User: What surface does this nanobody cover on its target, leucine-rich repeat and calponin homology domain-containing protein 1 from Caerostris darwini?

Target: MRRELDKAREEQELISQLREILESRLKLKLPTDLESALNDGVFLCHLANNIRANSVTCIHVPSPTVPKLTVAKCRRNADNFLEACRRLGVPNDLLCSPQDILGEQGGLVRIAITVQELTTQCSKT

Starting nanobody: QVQLVETGGGLVQPGGSLKLSCAASGSISNTLSSGWYRQAPGKQRELVATMNGDGSTYSEDSVKGRFTISRDNAKNTVYLQMNSLKPEDTAVYYCNALIYQGTLTEYWGQGTQVTVSS

Structure prediction before any mutation:
């Protein structure tokens, strides 16, 4: 019981830190449902570009005529974000998977670990 | 919906300057990124400069040092200051913005012509 509560608190702290990193660097308030907000990879790609300019050169984005990205475009954004993380020095064992970004559940903690390591690598320059 | 309108294009001699404006119909303070693109006849549209929400900028090498992107949130306007213009800068210039208002959406202007010719 206590072990499960301690784990849940630690995971919620990681997710809260992920929100803080995204909102502070992008200068935006993100919706309560952070998992859905990150599913298309767009905010994550822009985070990488904030940390180092031009880290992701092609980001597929919604428009008034195409308000929802295809799964293929969301996957490409996710792959491009992860490749940028790798180039910026995030170790493979701390990289989340594309499925962590694209899935409906369970990926936010792994995304948070990746993003935290990404910001750590940036500060070592 | 946000509408973007570019102004400030025109004919200018080589070495001259122009300042383009991109006026938005609503607030641009919730902009994830904004930018200027250009398209010369027979060529693909290419990036010129971008600005992130925190105000940091990026410019393509061909214009670096000559073109400066800026914005005025109170006027809902993004600018491109173009100096030391060359004939190869001749193109239609488009602004865009990726704006978050409950959903994240990319908007484009209709473009303004810049012609650099003696």
């Amino acid at each position: 019981m206590r072990r499960e509560l301690d784990k849940a608190r630690e995971e919620q702290e990681l997710i809260s830190q992920l929100r803080e990193i995204l909102e502070s660097r992008l200068k935006l308030k993100l919706p309560t449902d952070l998992e859905s907000a990150l599913n298309d990879g767009v905010f994550l790609c822009h985070l990488a570009n904030n940390i180092r300019a031009n880290s992701v050169t092609c980001i597929h984005v919604p428009s008034p005529t195409v308000p929802k990205l295809t799964v293929a475009k969301c996957r490409r954004n996710a792959d491009n974000f992860l490749e940028a993380c790798r180039r910026l020095g995030v170790p493979n064992d701390l990289l989340c998977s594309p499925q962590d970004i694209l899935g409906e559940q369970g990926g936010l903690v792994r995304i948070a670990i990746t993003v935290q390591e990404l910001t750590t690598q940036c500060s070592k320059t | 919906q946000v509408q973007l309108v570019e102004t400030g294009g025109g004919l200018v001699q080589p070495g001259g300057s122009l300042k383009l404006s991109c006026a938005a119909s609503g607030s641009i303070s919730n902009t994830l990124s904004s930018g200027w693109y250009r398209q010369a006849p027979g060529k693909q549209r290419e990036l010129v400069a971008t600005m992130n929400g925190d105000g940091s900028t990026y410019s393509e090498d061909s214009v670096k040092g000559r073109f400066t992107i800026s914005r005025d949130n109170a006027k809902n306007t993004v600018y491109l200051q173009m100096n030391s213009l060359k004939p190869e800068d001749t193109a239609v210039y488009y602004c865009n913005a990726l704006i978050y208002q409950g959903t994240l959406t990319e908007y484009w202007g209709q473009g303004t012509q810049v012609t650099v010719s003696s």

Expert: It covers a helical patch around target Leu26, Val42, Phe43 and His46, with neighbouring loops bearing Leu28, Asn54 and Val61 to Pro64. Numbering is sequential along each chain. All structures and outcomes here come from computational prediction, without experimental confirmation. Each trial alters the template, meaning the best design so far.

User: What happens with phenylalanine in place of both binder Ser33 and Leu98?

Expert: A large loss of binding is predicted. In the template, Ser33 in CDR1 grazes target His46, while Leu98 in CDR3 rests against His46 and Val61. The variant cannot be placed reliably, so crowding of that histidine by two rings is only an inference.

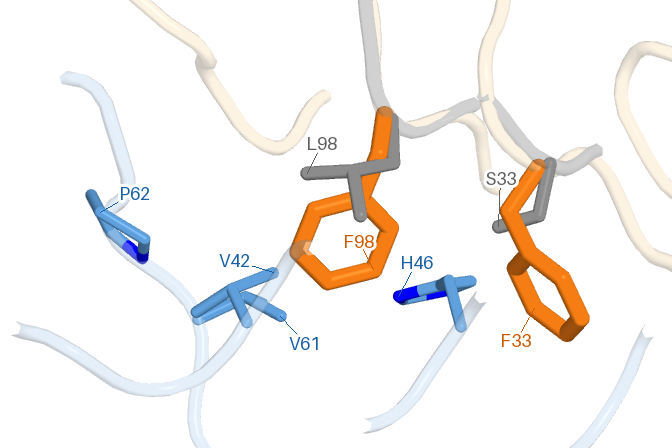
Phenylalanine in place of Ser33 and Leu98, overlaid on the template's pose near target His46 and Val61, with old side chains gray, new ones orange and target residues blue. Here and below, any dashes link polar atoms that lie close in one sampled model; a bond that most other predictions lack is treated as absent in the text.

User: And arginine in place of Thr103, with proline in place of Leu104?

Expert: Predicted binding is reduced. Binder Thr103 has no stable partner, whereas Leu104 covers the hydrophobic target pair Val42 and Phe43. The new binding geometry is uncertain, and neither swap can be blamed alone.

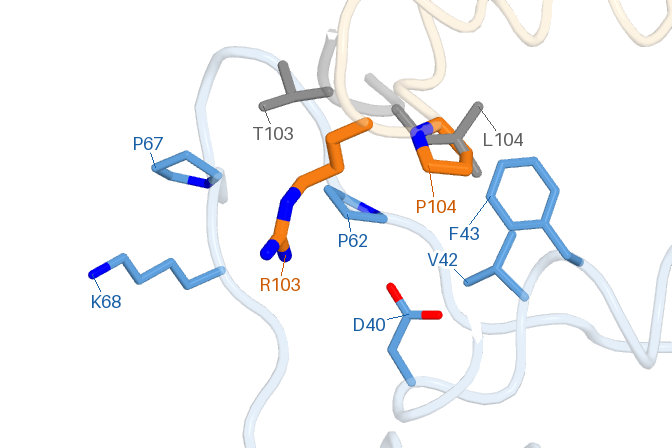
Arginine in place of Thr103 and proline in place of Leu104, near target Val42, Phe43 and Pro67.

User: What about threonine in place of Leu32, isoleucine in place of Asn52 and glutamate in place of Asp54?

Expert: These are predicted to impair binding severely. Binder Leu32 nestles among target Leu26, Leu28, Phe43 and His46. In CDR2, Asn52 brushes the surface and Asp54 hydrogen-bonds to target Asn50. No dependable arrangement emerges, though a small, polar threonine may suit that largely oily patch poorly.

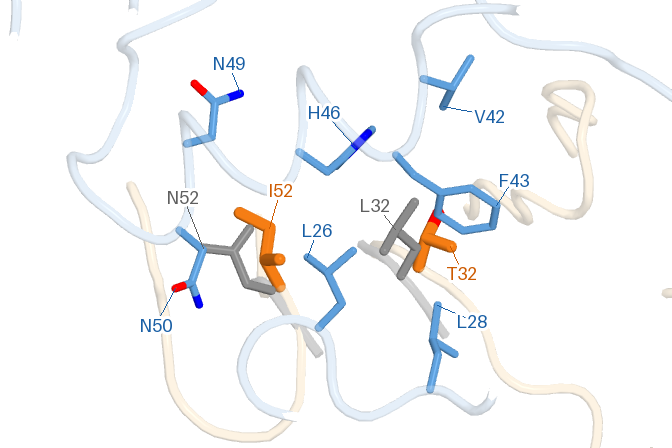
Threonine in place of Leu32 and isoleucine in place of Asn52, overlaid on the template's pose near target Leu28, Phe43 and Asn50.

User: And tyrosine in place of Asn52, alanine in place of Gly53 and proline in place of Leu104?

Expert: Predicted binding is improved, and this becomes the template. Tyr52 reaches target His46, Asn49 and Ala53, the binder's new alanine meets target Lys27, and Pro104 keeps the leucine's partners. Binder Asp54 loses its hydrogen bond, but others form from the Leu32 backbone to target His46 and from binder Tyr58 to target Asn54. Fuller CDR2 packing plausibly helps, though no swap is isolated.

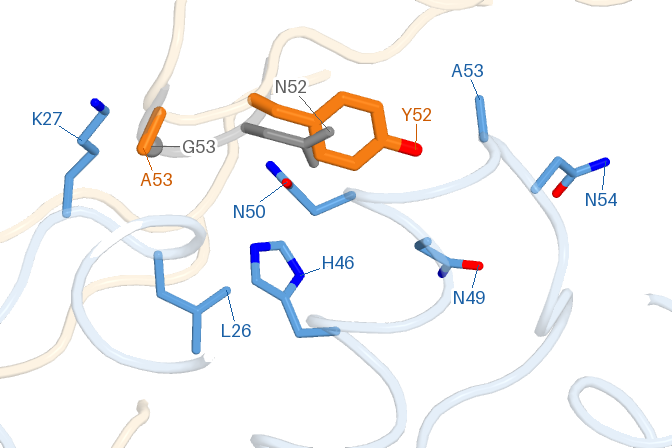
Tyrosine in place of Asn52 and alanine in place of Gly53, near target Lys27, His46 and Asn49.

User: What about glycine in place of Asn30, isoleucine in place of Leu32 and arginine in place of Thr103?

Expert: The trial gives a predicted loss. Glycine drops Asn30's hydrogen bond to the target Lys27 backbone. Ile32 keeps target Leu28 and Phe43 but loses Leu26 and His46, and binder Tyr52 also leaves His46. Arg103 gains a hydrogen bond to the target Pro67 backbone, apparently too little compensation.

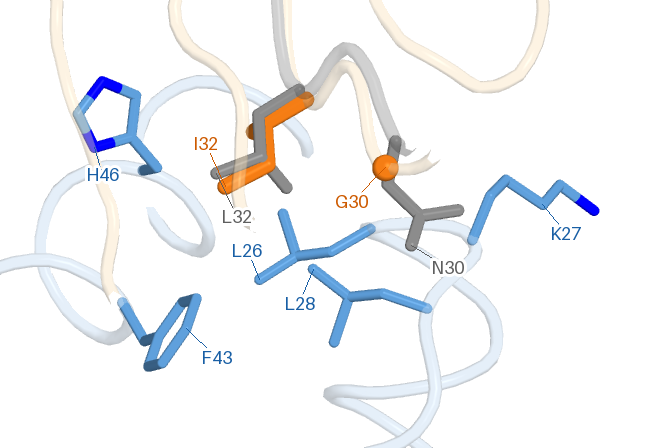
Glycine in place of Asn30 and isoleucine in place of Leu32, near target Lys27, Leu28 and His46.

User: And isoleucine in place of Leu32, with threonine in place of Ser34?

Expert: Predicted binding falls sharply. Binder position 32 loses target Leu26 and its backbone hydrogen bond to His46, while Tyr52 parts from target His46 and Ala53. Neither side chain at binder position 34 steadily touches the target, so any effect there is probably indirect.

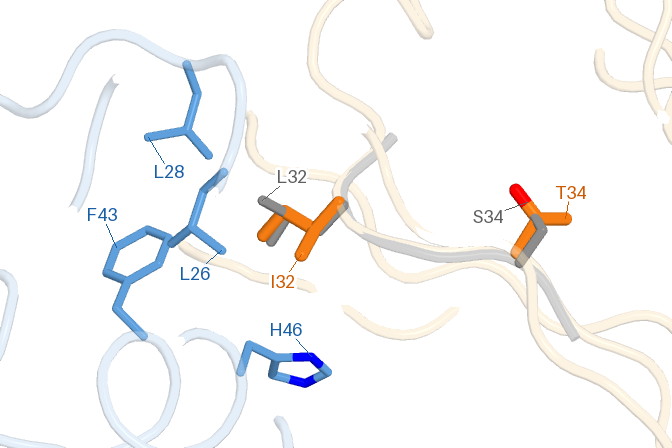
Isoleucine in place of Leu32 and threonine in place of Ser34, with target Leu26, Phe43 and His46.

User: How about asparagine in place of Asp54 and aspartate in place of Glu106?

Expert: The predicted loss is large. Binder Asp54 now only skims the target, but Glu106 lies against target Val61 and pairs backbone to backbone with Pro62. A shorter side chain might support that pairing less well, but the variant has no trustworthy placement to show it.

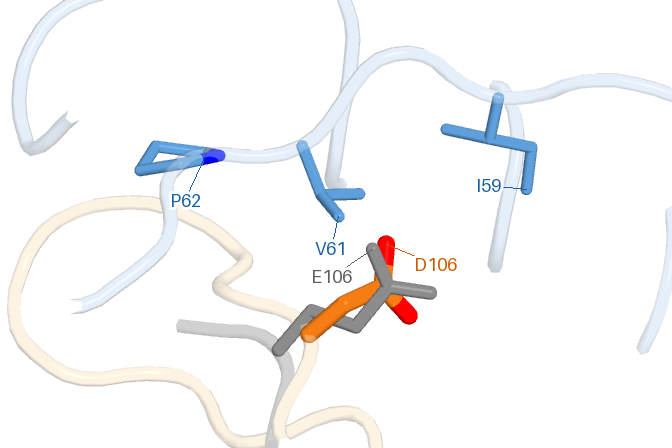
Aspartate in place of Glu106, overlaid on the template's pose near target Val61 and Pro62.

User: And phenylalanine in place of Leu32, arginine in place of Glu106 and tryptophan in place of Tyr107?

Expert: Together they are predicted to impair binding greatly. All enlarge residues already in contact: Leu32 in the hydrophobic patch, Glu106 at target Val61 and Tyr107 at target Pro64. Bulk or the reversed charge could be responsible, but the new contacts are unresolved.

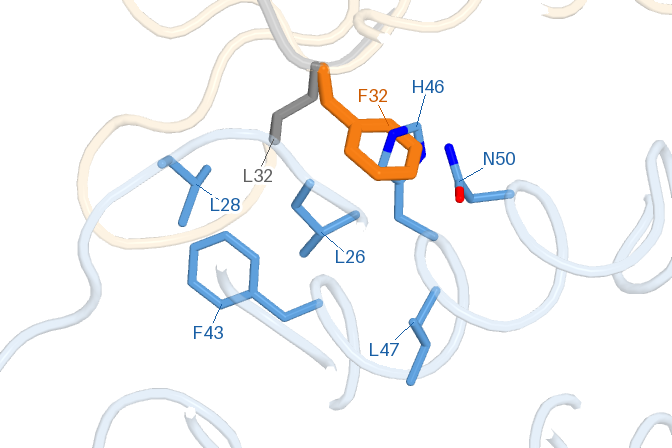
Phenylalanine in place of Leu32, overlaid on the template's pose near target Leu26, Leu28, Phe43 and His46.

User: What about isoleucine in place of Asn30, alanine in place of Ser33 and serine in place of Tyr100?

Expert: Predicted binding is much reduced. Binder Tyr100 covers target Leu28 and Phe43, and Asn30 bonds to the target Lys27 backbone. The variant finds no clear fit, perhaps because serine lacks the ring's surface and isoleucine lacks the polar amide.

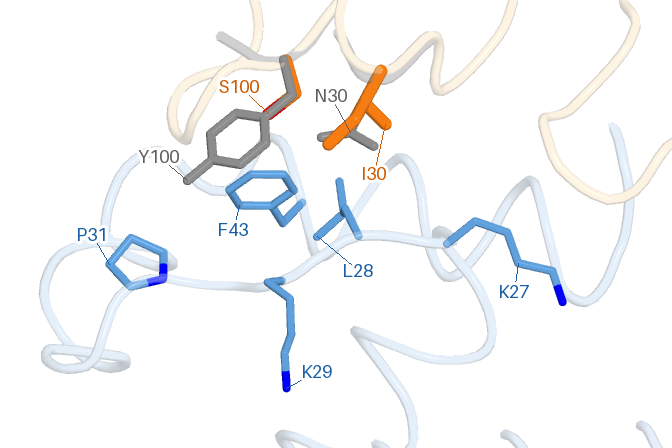
Serine in place of Tyr100 and isoleucine in place of Asn30, overlaid on the template's pose near target Lys27, Leu28 and Phe43.

User: And asparagine in place of Tyr58, phenylalanine in place of Pro104 and serine in place of Glu106?

Expert: This brings a large predicted loss. Binder Tyr58 both leans on and hydrogen-bonds to target Asn54, Pro104 covers target Val42 and Phe43, and Glu106 meets target Val61. Shortening the tyrosine and glutamate may cost packing, although the resulting complex is too uncertain to tell.

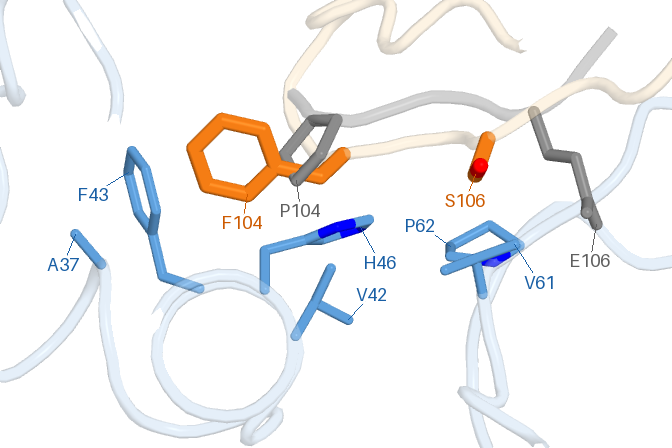
Phenylalanine in place of Pro104 and serine in place of Glu106, near target Val42, Phe43 and Val61.

User: How about isoleucine in place of Leu32, with arginine in place of both Gln101 and Thr103?

Expert: These are predicted to improve binding, and all three enter the template. Arg103 hydrogen-bonds to the target Pro67 backbone, Tyr52 trades target His46 for a bond to the target Asn54 backbone, and binder Ala53 gains target Leu26. Ile32 retains only target Leu28 and His46, and Arg101 has no steady partner. Ile32 and Arg103 also appear in the losing trial with Gly30, so adding Arg101 or keeping Asn30 seems to matter, for reasons the contacts leave unclear.

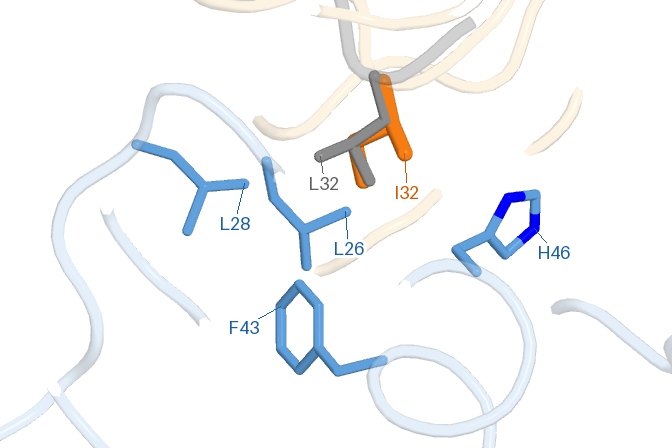
Isoleucine in place of Leu32, near target Leu26, Leu28, Phe43 and His46.

User: And leucine in place of Tyr58, proline in place of Arg103 and isoleucine in place of Pro104?

Expert: Binding is predicted to drop steeply. Leucine and proline cannot make side-chain hydrogen bonds, so the links to target Asn54 and Pro67 are probably lost. Without a reliable structure, that remains an inference.

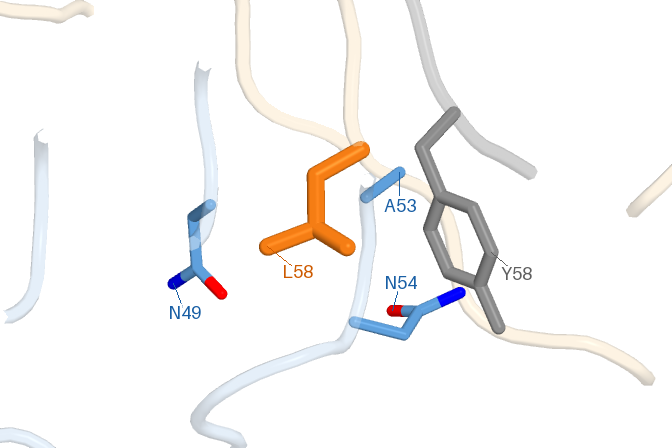
Leucine in place of Tyr58, near target Asn49, Ala53 and Asn54.

User: What about glycine in place of Ser33 and isoleucine in place of Pro104?

Expert: A large predicted loss follows. Ile104 still covers target Val42 and Phe43, Gly33 makes no lasting contact, and binder Leu98 loses target Val61. These modest changes hardly explain the outcome, though adding glycine and removing proline could loosen both loops.

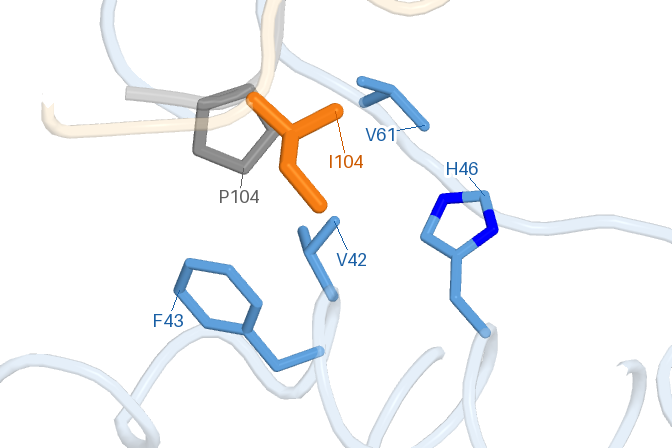
Isoleucine in place of Pro104, near target Val42, Phe43 and Val61.

User: And valine in place of Tyr52, leucine in place of Tyr100 and phenylalanine in place of Tyr107?

Expert: Predicted binding is greatly reduced. Binder Tyr52 spans target Asn49, Asn50 and Ala53 and bonds to the Asn54 backbone, which valine probably cannot match. The other swaps remove a ring beside target Phe43 and a hydroxyl from the residue against target Pro64. Where the variant sits is uncertain.

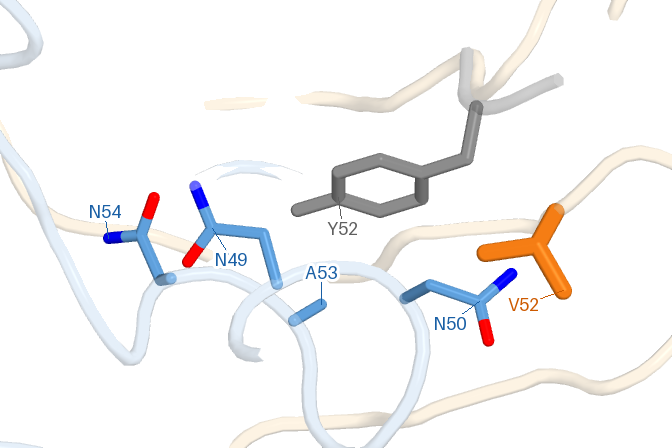
Valine in place of Tyr52, near target Asn49, Asn50, Ala53 and Asn54.

User: How about glycine in place of Asn30 and valine in place of Ser33?

Expert: The pair yields a predicted gain and joins the template. Val33 presses against target His46, which serine only grazes. Asn30 has little contact in this template, so removing it may now cost little. The valine's added nonpolar surface is a plausible cause, though it is not tested alone.

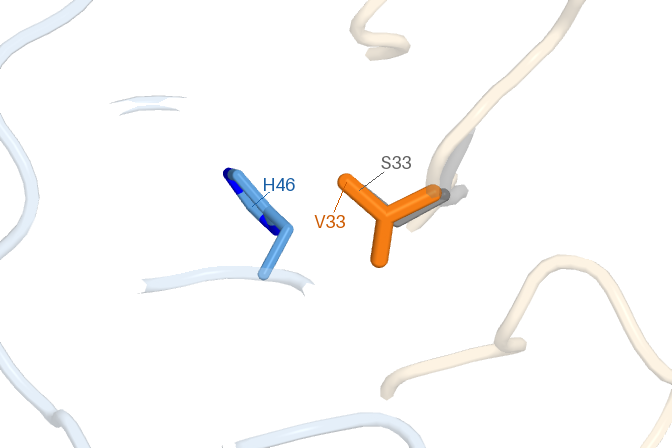
Valine in place of Ser33, beside target His46.

User: And valine in place of Tyr58, alanine in place of Thr105 and glutamate in place of Tyr107?

Expert: These are predicted to impair binding heavily. Binder Tyr58 covers target Ala53 and Asn54, while Thr105 and Tyr107 both meet target Pro64. No convincing complex forms, possibly because smaller or charged side chains give up packing at both sites.

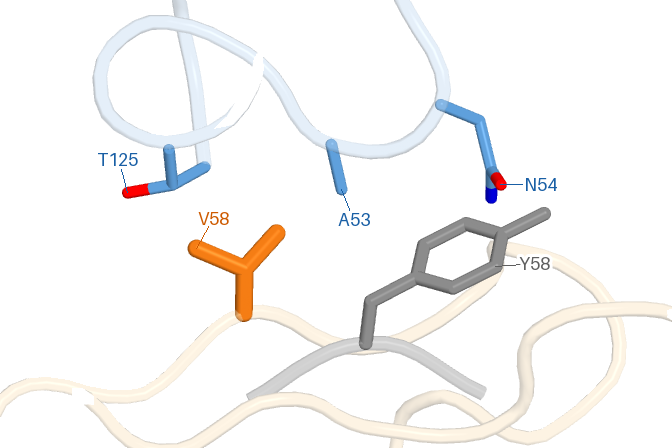
Valine in place of Tyr58, near target Ala53 and Asn54.

User: Which design is best overall?

Expert: The one carrying Gly30, Ile32, Val33, Tyr52, Ala53, Arg101, Arg103 and Pro104. Its predicted binding is far better than the starting design's, and its interface is modelled with confidence.

Final nanobody: QVQLVETGGGLVQPGGSLKLSCAASGSISGTIVSGWYRQAPGKQRELVATMYADGSTYSEDSVKGRFTISRDNAKNTVYLQMNSLKPEDTAVYYCNALIYRGRPTEYWGQGTQVTVSS

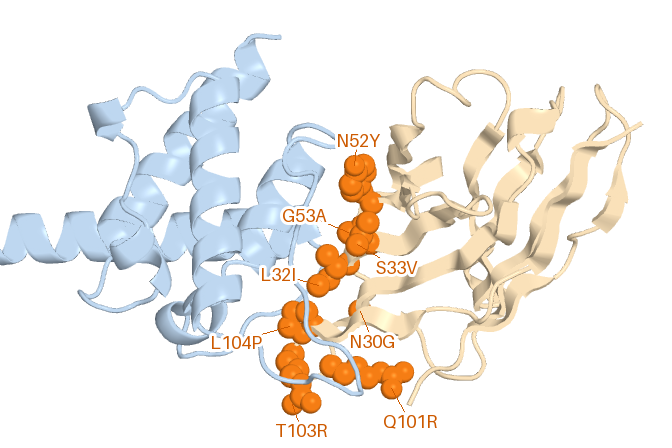
The whole final complex, with the target pale blue, the binder pale orange and side chains that differ from the start as orange spheres.

User: What does this target want from a binder?

Expert: The predictions favor moderately sized nonpolar side chains at the centre: binder Ile32, Val33, Leu98 and Pro104 over target Leu28, Val42, Phe43 and His46, with the ring of binder Tyr100 alongside. In CDR2 they favor a small alanine against target Leu26 and Lys27, and tyrosines at 52 and 58 that combine packing with hydrogen bonds to target Asn54. Along the target loop from Val61 to Pro67, they favor Arg103's long polar reach, Glu106's backbone pairing and packing by Thr105 and Tyr107.

They disfavor combinations that put phenylalanine at binder positions 32, 33, 98 or 104, shrink the contacting tyrosines or replace Glu106. Because the swaps come in groups, these preferences depend on context: Gly30, Ile32, Arg103 and Pro104 each appear in both predicted gains and predicted losses.